Biochemist: The target is a putative nucleophile aminohydrolase.

Target sequence: MTAIVGVQGKGWAVLAADSMTTYTDKPYVAKGCEKIVKVNEYLVAVAGDAIAGDILNNLWQPPKVIKTQDSDRFMMIRVLPSIKQTLTEAGYDPAPKNKNDDDAGWDALICFNGKIYQVSDDYGYMRDDKGLYGIGAGGGIALGALSALDAERRTHTKAASAAKKAINIAIQYNIWCGGPVNIKTQFTR

Starting binder: MSELGEITLNFEGPPKEIALALIRFIRERYPNARLRRLRIAPLDDGGRFYEVRIIFDPGDRAAR

In silico complex, binder last:
């Protein structure tokens, strides 16, 4: 299970995540178990269906980030179609419901140019008005803690500390999440 | 229910293109396959040799 949070500030983005994987194949899964991965100019953090995260972390070739005043349009026109194409080309099929009780989806935090977008498996995006995000099974607990800490009103350094504390709280109350807490910060350029 | 399939390939070359070729090979042989895990790892510090490991459900439906 996964706990991932994000904090959007002015000119910066902070992501934090737990490190536990529930399907570990010992020989090489441990080396690749980081839940926040840098892919070119992007930070990618996927929760839910593990294969969706594996495909994005290993196969996604995202569009080069361009200077634009309208990053939401760039997200909609370039980034989301690229994610969809990558998953489709790799054979990820979000449509079959032969196993109706399985987790049929994924969520992701996608970060570029210091801006966080929450993406879901319908290839829509959302930006929170307060700039607080929580995804994964432990993400709700972590998001609540993050909000109570006013993380969005802090400097990026203090927001990172708040995000770490929020993930640790999710670890405390969710036996399927575990440390260490990984943190990545991205700045606008 | 169904046994998972596994392909592991150690190779020198472009890892992403080879991983996609392996996925296509799996789906040609098992048209209903669902990927479960995919990993690309370097085998050496030079970044010339890679391991691609794919775990998949072949999609053997009980009925037609």
């Amino acid at each position: 299970m996964t706990a991932i949070v994000g904090v959007q500030g002015k000119g910066w983005a902070v992501l934090a995540a737990d490190s536990m994987t529930t399907y570990t194949d010992k020989p090489y899964v441990a080396k690749g178990c980081e839940k926040i991965v840098k892919v070119n100019e992007y930070l990618v953090a996927v929760a839910g269906d593990a294969i969706a995260g594996d495909i994005l972390n290993n196969l996604w070739q995202p569009p080069k980030v361009i200077k634009t005043q309208d990053s939401d349009r760039f997200m909609m026109i370039r980034v989301l179609p690229s994610i969809k194409q990558t998953l489709t080309e790799a054979g990820y099929d979000p449509a079959p419901k032969n196993k109706n009780d399985d987790d049929a989806g994924w969520d992701a935090l996608i970060c570029f140019n210091g801006k966080i977008y929450q993406v879901s498996d319908d290839y829509g995006y959302m930006r929170d008005d307060k700039g607080l995000y929580g995804i994964g099974a432990g993400g709700g607990i972590a998001l609540g803690a993050l909000s109570a800490l006013d993380a969005e009103r802090r400097t990026h350094t203090k927001a990172a500390s708040a995000a770490k504390k929020a993930i640790n709280i999710a670890i405390q109350y969710n036996i399927w999440c575990g440390g260490p807490v990984n943190i990545k910060t991205q700045f606008t350029r | 229910m169904s046994e998972l399939g596994e392909i592991t390939l150690n190779f020198e070359g472009p890892p992403k293109e080879i991983a996609l070729a392996l996925i296509r090979f799996i789906r040609e042989r098992y048209p209903n396959a669902r990927l479960r895990r995919l990993r690309i790892a370097p085998l050496d510090d030079g970044g010339r040799f890679y391991e691609v490991r794919i775990i998949f459900d072949p999609g053997d439906r009980a009925a037609r």

Structural biologist: Every structure and outcome here comes from computation, and none reflects a measured affinity.

Biochemist: What does K16W/R39V do to the binder?

Structural biologist: It is predicted to impair binding. K16, in the first helix, lies against target L59, whereas tryptophan meets target Q61 instead. On the second strand, R39 only grazes target Y23, V29 and N58, and valine makes no lasting contact. The binder also shifts, perhaps to accommodate the large indole, though either change could be responsible.

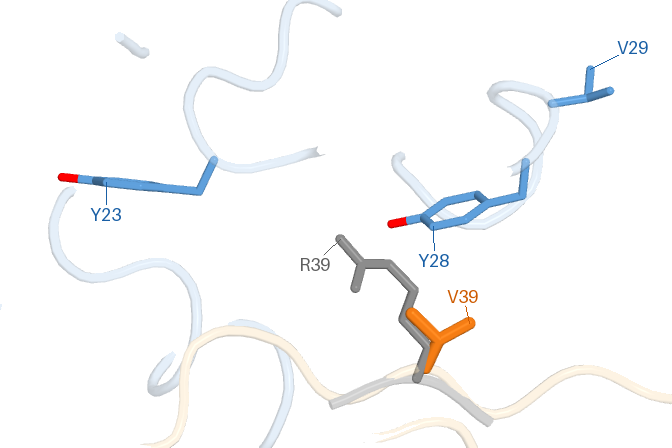
R39V near target Y23, Y28 and V29, with the old side chain gray, the new one orange and target residues blue. Each close-up shows one of several predicted models, with close polar atoms joined by dashes; the discussion ignores those that don't recur across predictions.

Biochemist: What about I40R/E51D?

Structural biologist: The pair is predicted to impair binding severely, leaving no reliable pose. In the starting design, I40 on the second strand rests against target N58 and hydrogen-bonds to it through the backbone, while E51 on the third strand touches target Y28. A long, charged arginine may unsettle the strand, or the shorter aspartate may fall short of the ring.

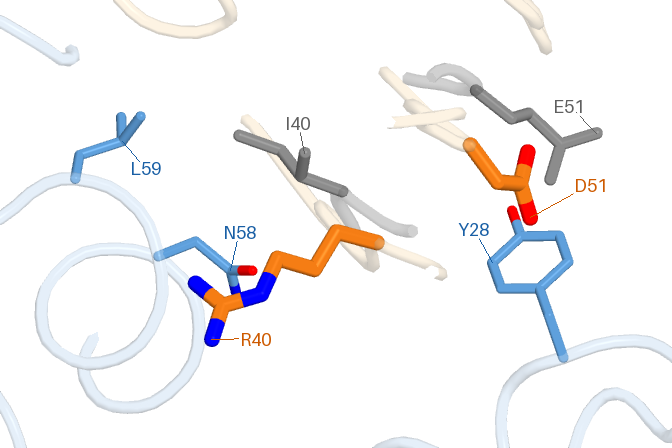
I40R/E51D overlaid on the earlier pose, with target Y28, N58 and L59.

Biochemist: And I7V/Y50W?

Structural biologist: Predicted binding stays about the same. These positions, on the first and third strands, have no steady contact with the target before or after, which probably explains the tolerance.

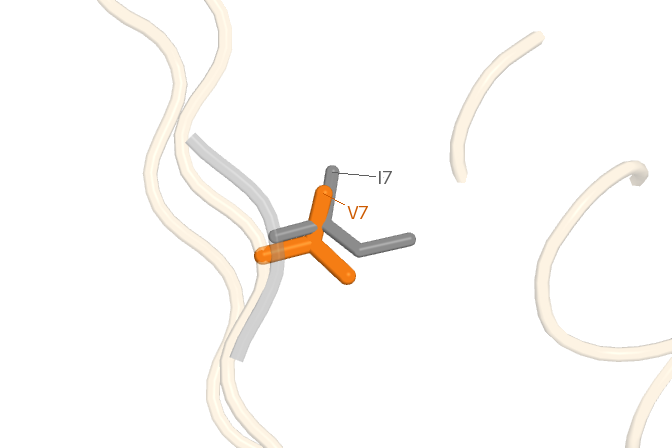
I7V, with no target residue close enough to show.

Biochemist: How does K16D/E51A fare?

Structural biologist: This design is predicted to impair binding. Aspartate lacks the long hydrocarbon stem that lysine lays against target L59, and it merely brushes L59 and Q61. Alanine gives up the contact with target Y28. Binder R27 gains a hydrogen bond to the target's G91 backbone, but that apparently cannot offset the lost packing.

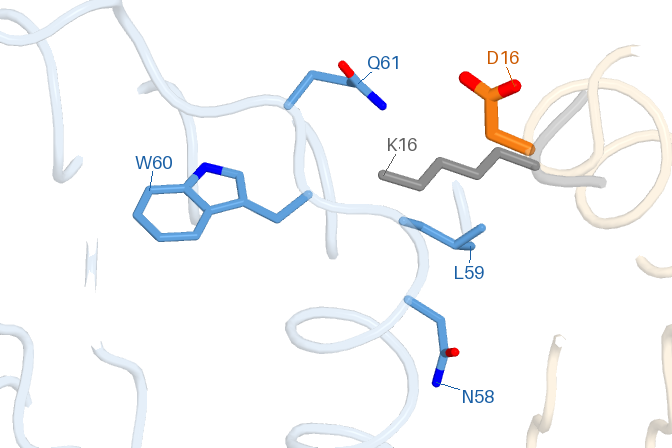
K16D beside target N58, L59, W60 and Q61.

Biochemist: What happens with K16M/L20F, both in the first helix?

Structural biologist: Binding is predicted to be essentially unchanged. Methionine keeps target L59 and adds Q61. Phenylalanine retains leucine's contacts with target L59 and A90 and adds E89, while binder I55 now meets target Y23. Hydrophobic side chains seem acceptable here, but the extra contacts bring no clear gain, so the starting design remains the current lead.

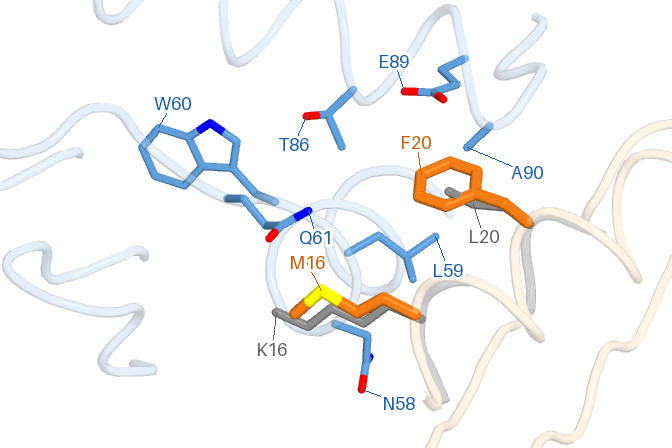
K16M/L20F with target residues including L59, Q61, E89 and A90.

Biochemist: And L38R/R53I?

Structural biologist: That is predicted to impair binding sharply, and no dependable pose emerges. L38, on the second strand, normally sits against target N58 and L59, with a backbone hydrogen bond to target D54. Arginine would put a charge into that leucine-to-leucine contact. Isoleucine, meanwhile, cannot make the salt bridge to target D25 or the hydrogen bond to target Y28 that R53 supplies from the third strand.

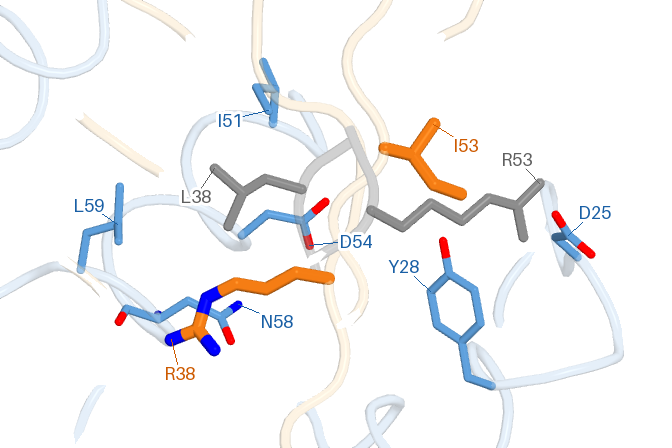
L38R/R53I placed on the earlier pose, with target D25, Y28, D54, N58 and L59.

Biochemist: What about L38K/E51L?

Structural biologist: It too is predicted to impair binding greatly, with no trustworthy pose. R53 is intact this time, so suspicion falls on a charge at binder position 38, beside target L59. Still, leucine also replaces the glutamate that touches target Y28, and the two effects can't be separated.

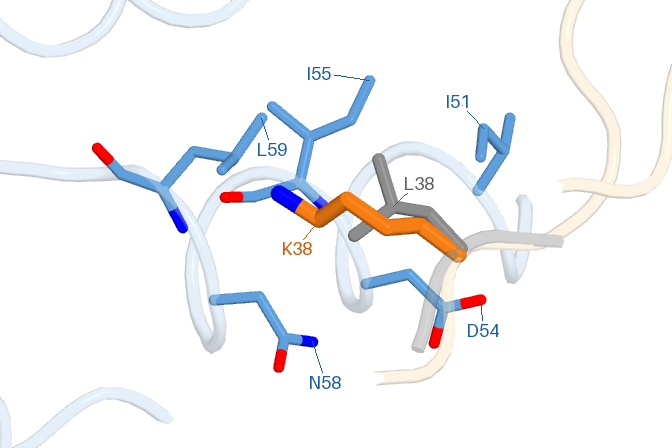
L38K superimposed on the earlier pose, near target I51, D54, N58 and L59.

Biochemist: How about L35R/R39H, both on the second strand?

Structural biologist: They are predicted to impair binding substantially. L35 makes a hydrophobic contact with target I51, whereas arginine hydrogen-bonds to the target's T24 backbone, and histidine only skims target Y28 and C33. The binder moves. Its L4, A19 and I23 find new partners, but its L38 leaves target L59. The new contacts seem a poor trade for the original packing.

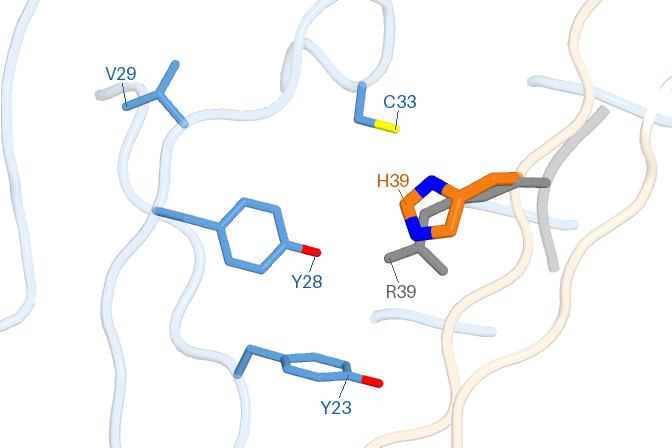
R39H among target Y23, Y28, V29 and C33.

Biochemist: What does L20Y/A41D do?

Structural biologist: It is predicted to improve binding, and it becomes the current lead. Tyrosine holds on to target L59 and A90 and reaches E89, while binder R39 now lies against target C33. Position 41, on the second strand, makes no steady contact with either side chain. A ring with a polar tip plausibly suits this partly hydrophobic, partly charged patch. However, phenylalanine reaches the same residues without a gain, and A41D may help indirectly.

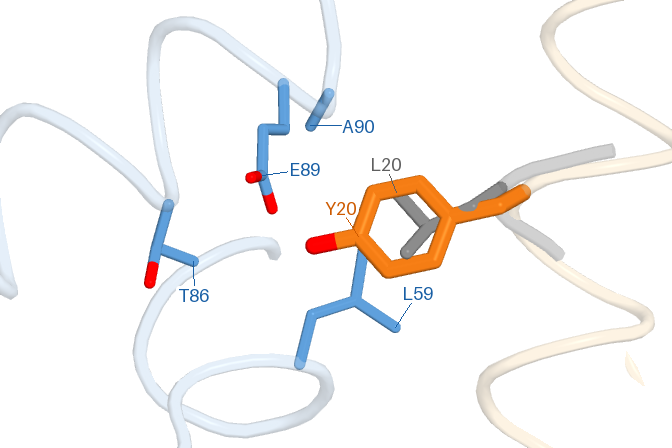
L20Y next to target L59, T86, E89 and A90.

Biochemist: With those carried forward, what about L35F/L38N?

Structural biologist: The changes are predicted to impair binding severely, and the pose becomes uncertain. In the current lead, L35 contacts target I51, while L38 nestles against target N58 and L59 and makes backbone hydrogen bonds to D54 and N58. Asparagine is close to leucine in size but polar, so it may pack poorly. Phenylalanine could also crowd target I51.

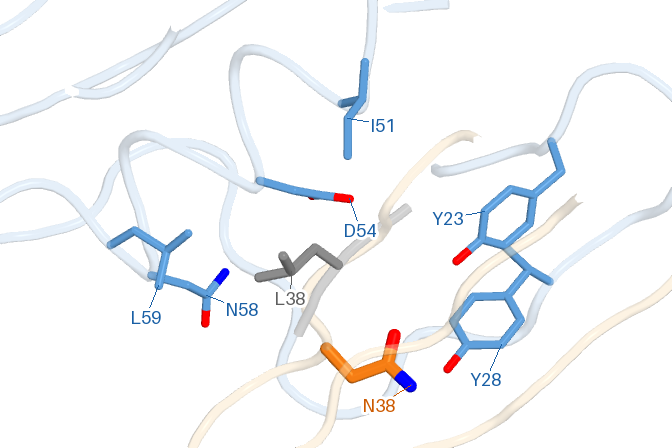
L38N overlaid on the earlier pose, with target I51, D54, N58 and L59.

Biochemist: And R34Y/I40H?

Structural biologist: That design is predicted to impair binding heavily and has no convincing pose. R34, on the second strand, forms a salt bridge with target D93, which tyrosine cannot reproduce. Histidine could in principle keep I40's backbone bond to target N58, but its polar ring may fit less well than isoleucine.

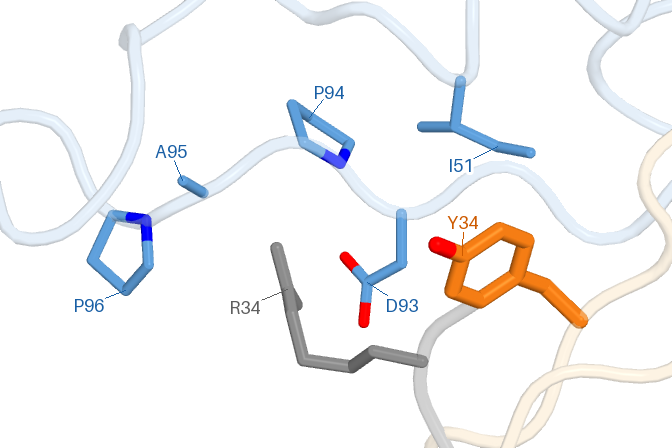
R34Y set on the earlier pose, near target I51, D93 and P96.

Biochemist: What comes of Y20D/I55T?

Structural biologist: The pair is predicted to impair binding markedly. Aspartate scarcely reaches target L59, loses A90 and E89, and would likely repel that glutamate. On the binder's third strand, threonine drops I55's contact with target Y23. Binder L38 also comes off target L59, and binder R39 loses a hydrogen bond to the target's G32 backbone. Shrinking both side chains seems to loosen the wider interface.

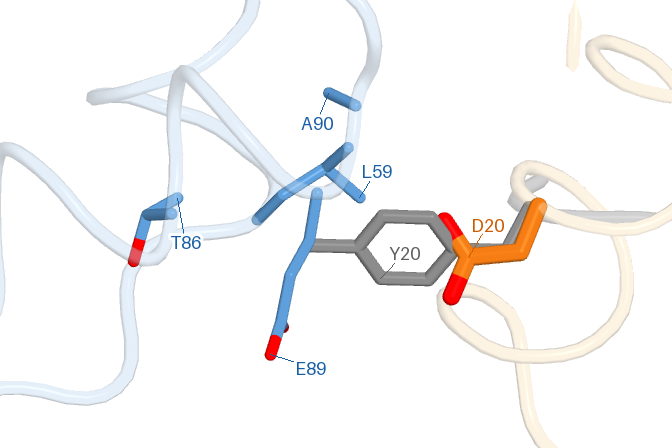
Y20D with target L59, T86, E89 and A90.

Biochemist: How does G5K/R39F compare?

Structural biologist: Predicted binding is about level with the current lead. Position 5, on the first strand, has no steady target contact either way. Phenylalanine trades R39's contact with target C33 and its hydrogen bonds to the K31 and G32 backbone for packing on target V29. Binder L38 also loses target L59, and binder I40 its backbone bond to target N58. The contacts don't explain why this costs so little.

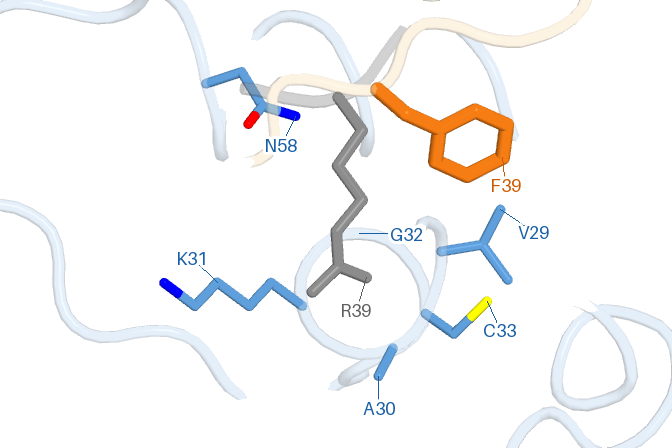
R39F beside target V29, K31, G32 and C33.

Biochemist: And R34E/L38F?

Structural biologist: Together they are predicted to impair binding considerably. Reversing the charge removes the salt bridge to target D93, and glutamate barely reaches target K99. Phenylalanine still touches target N58 and L59 and now D54, but only the backbone bond to D54 survives. Binder R39 also leaves target C33. Charge repulsion, a ring too bulky for the site, or both could account for it.

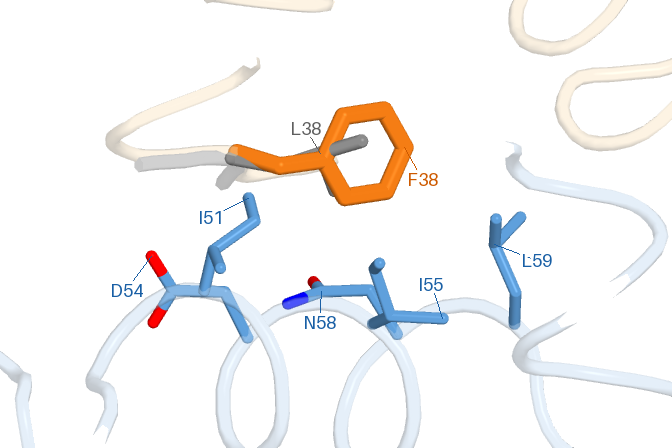
L38F against target I51, D54, I55, N58 and L59.

Biochemist: What about R36L/I40T?

Structural biologist: It is predicted to impair binding drastically, with no credible pose. Leucine removes the salt bridge between R36, on the second strand, and target D102. Threonine keeps I40's branched shape but offers target N58 a smaller, more polar surface. Each replacement of I40 so far coincides with a lost pose, though always alongside another change.

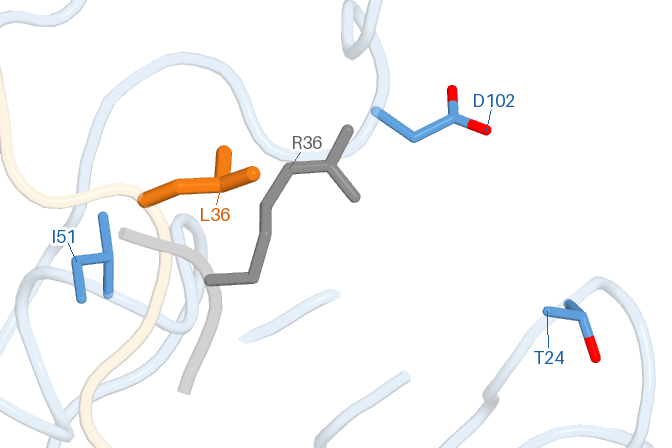
R36L laid over the earlier pose, with target T24, I51 and D102.

Biochemist: What does K16I/R36Q do?

Structural biologist: This design is predicted to improve binding and takes over as the current lead. Isoleucine keeps the packing on target L59 and Q61 but gives up lysine's hydrogen bond to the target's W60 backbone. Glutamine loses the bridge to target D102 and only brushes I51 and D54, and binder R39 slips off target C33. No added contact explains the gain, though a compact, uncharged side chain may suit L59 better. The D102 bridge looks dispensable, which points toward I40T as the trouble in the previous design.

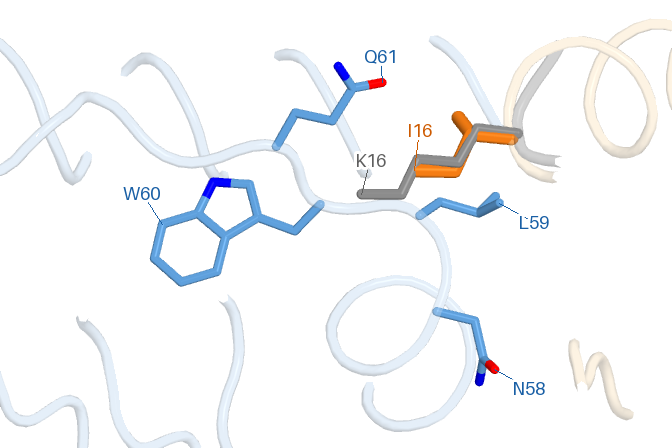
K16I near target N58, L59, W60 and Q61.

Biochemist: And P14G/R39F on that background?

Structural biologist: Binding is predicted to change little, so neither is kept. Position 14 lies in a loop with no steady target contact as proline or glycine. R39 now only grazes target A30 through C33 and N58, and phenylalanine similarly grazes K31 and N58, so there seems little to lose.

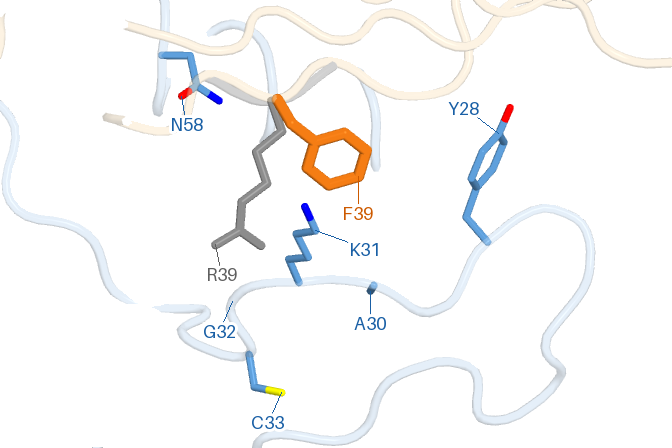
R39F with target Y28, A30, K31, G32, C33 and N58.

Biochemist: Which design is best overall?

Structural biologist: The one carrying K16I/L20Y/R36Q/A41D. It is predicted to bind far better than the starting design, and its modelled interface is confident.

Final binder: MSELGEITLNFEGPPIEIAYALIRFIRERYPNARLQRLRIDPLDDGGRFYEVRIIFDPGDRAAR

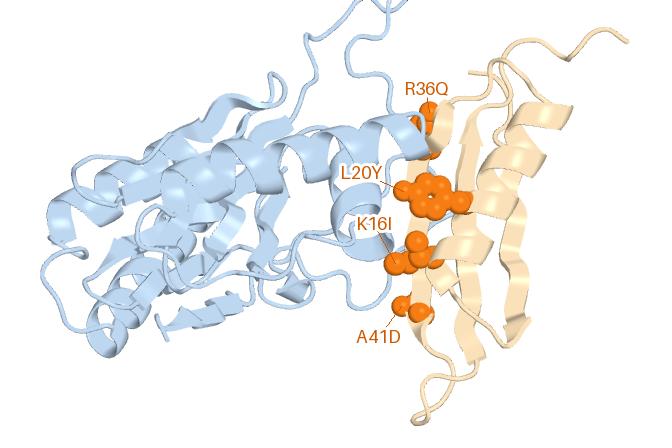
The final complex, with the target pale blue, the binder pale orange and side chains that differ from the start as orange spheres.

Biochemist: So what does this target want from a binder?

Structural biologist: The predictions favor a strand running along the target helix that bears I51, D54, N58 and L59. Binder L38 and I40 anchor it with backbone hydrogen bonds and medium-sized aliphatic side chains, and binder L35 covers target I51. Positive charges meet two target aspartates, with binder R34 pairing with D93 and binder R37 with D54.

On the binder's helix, the predictions favor isoleucine at 16 against target L59 and Q61, and tyrosine at 20 across target L59, E89 and A90. Binder I23 and R27 extend that surface to target A90 and G91, while binder L4 and I55 touch target D25 and Y28. Binder position 36 needs no charge, and 39 tolerates phenylalanine.

The things to avoid are aspartate at binder position 16 or 20, charged, polar or bulky replacements at 38 and 40, and loss of L35 or R34. Because every change comes paired with another, these are inferred preferences, best supported at 38 and 40, where every replacement accompanies a large drop in predicted binding.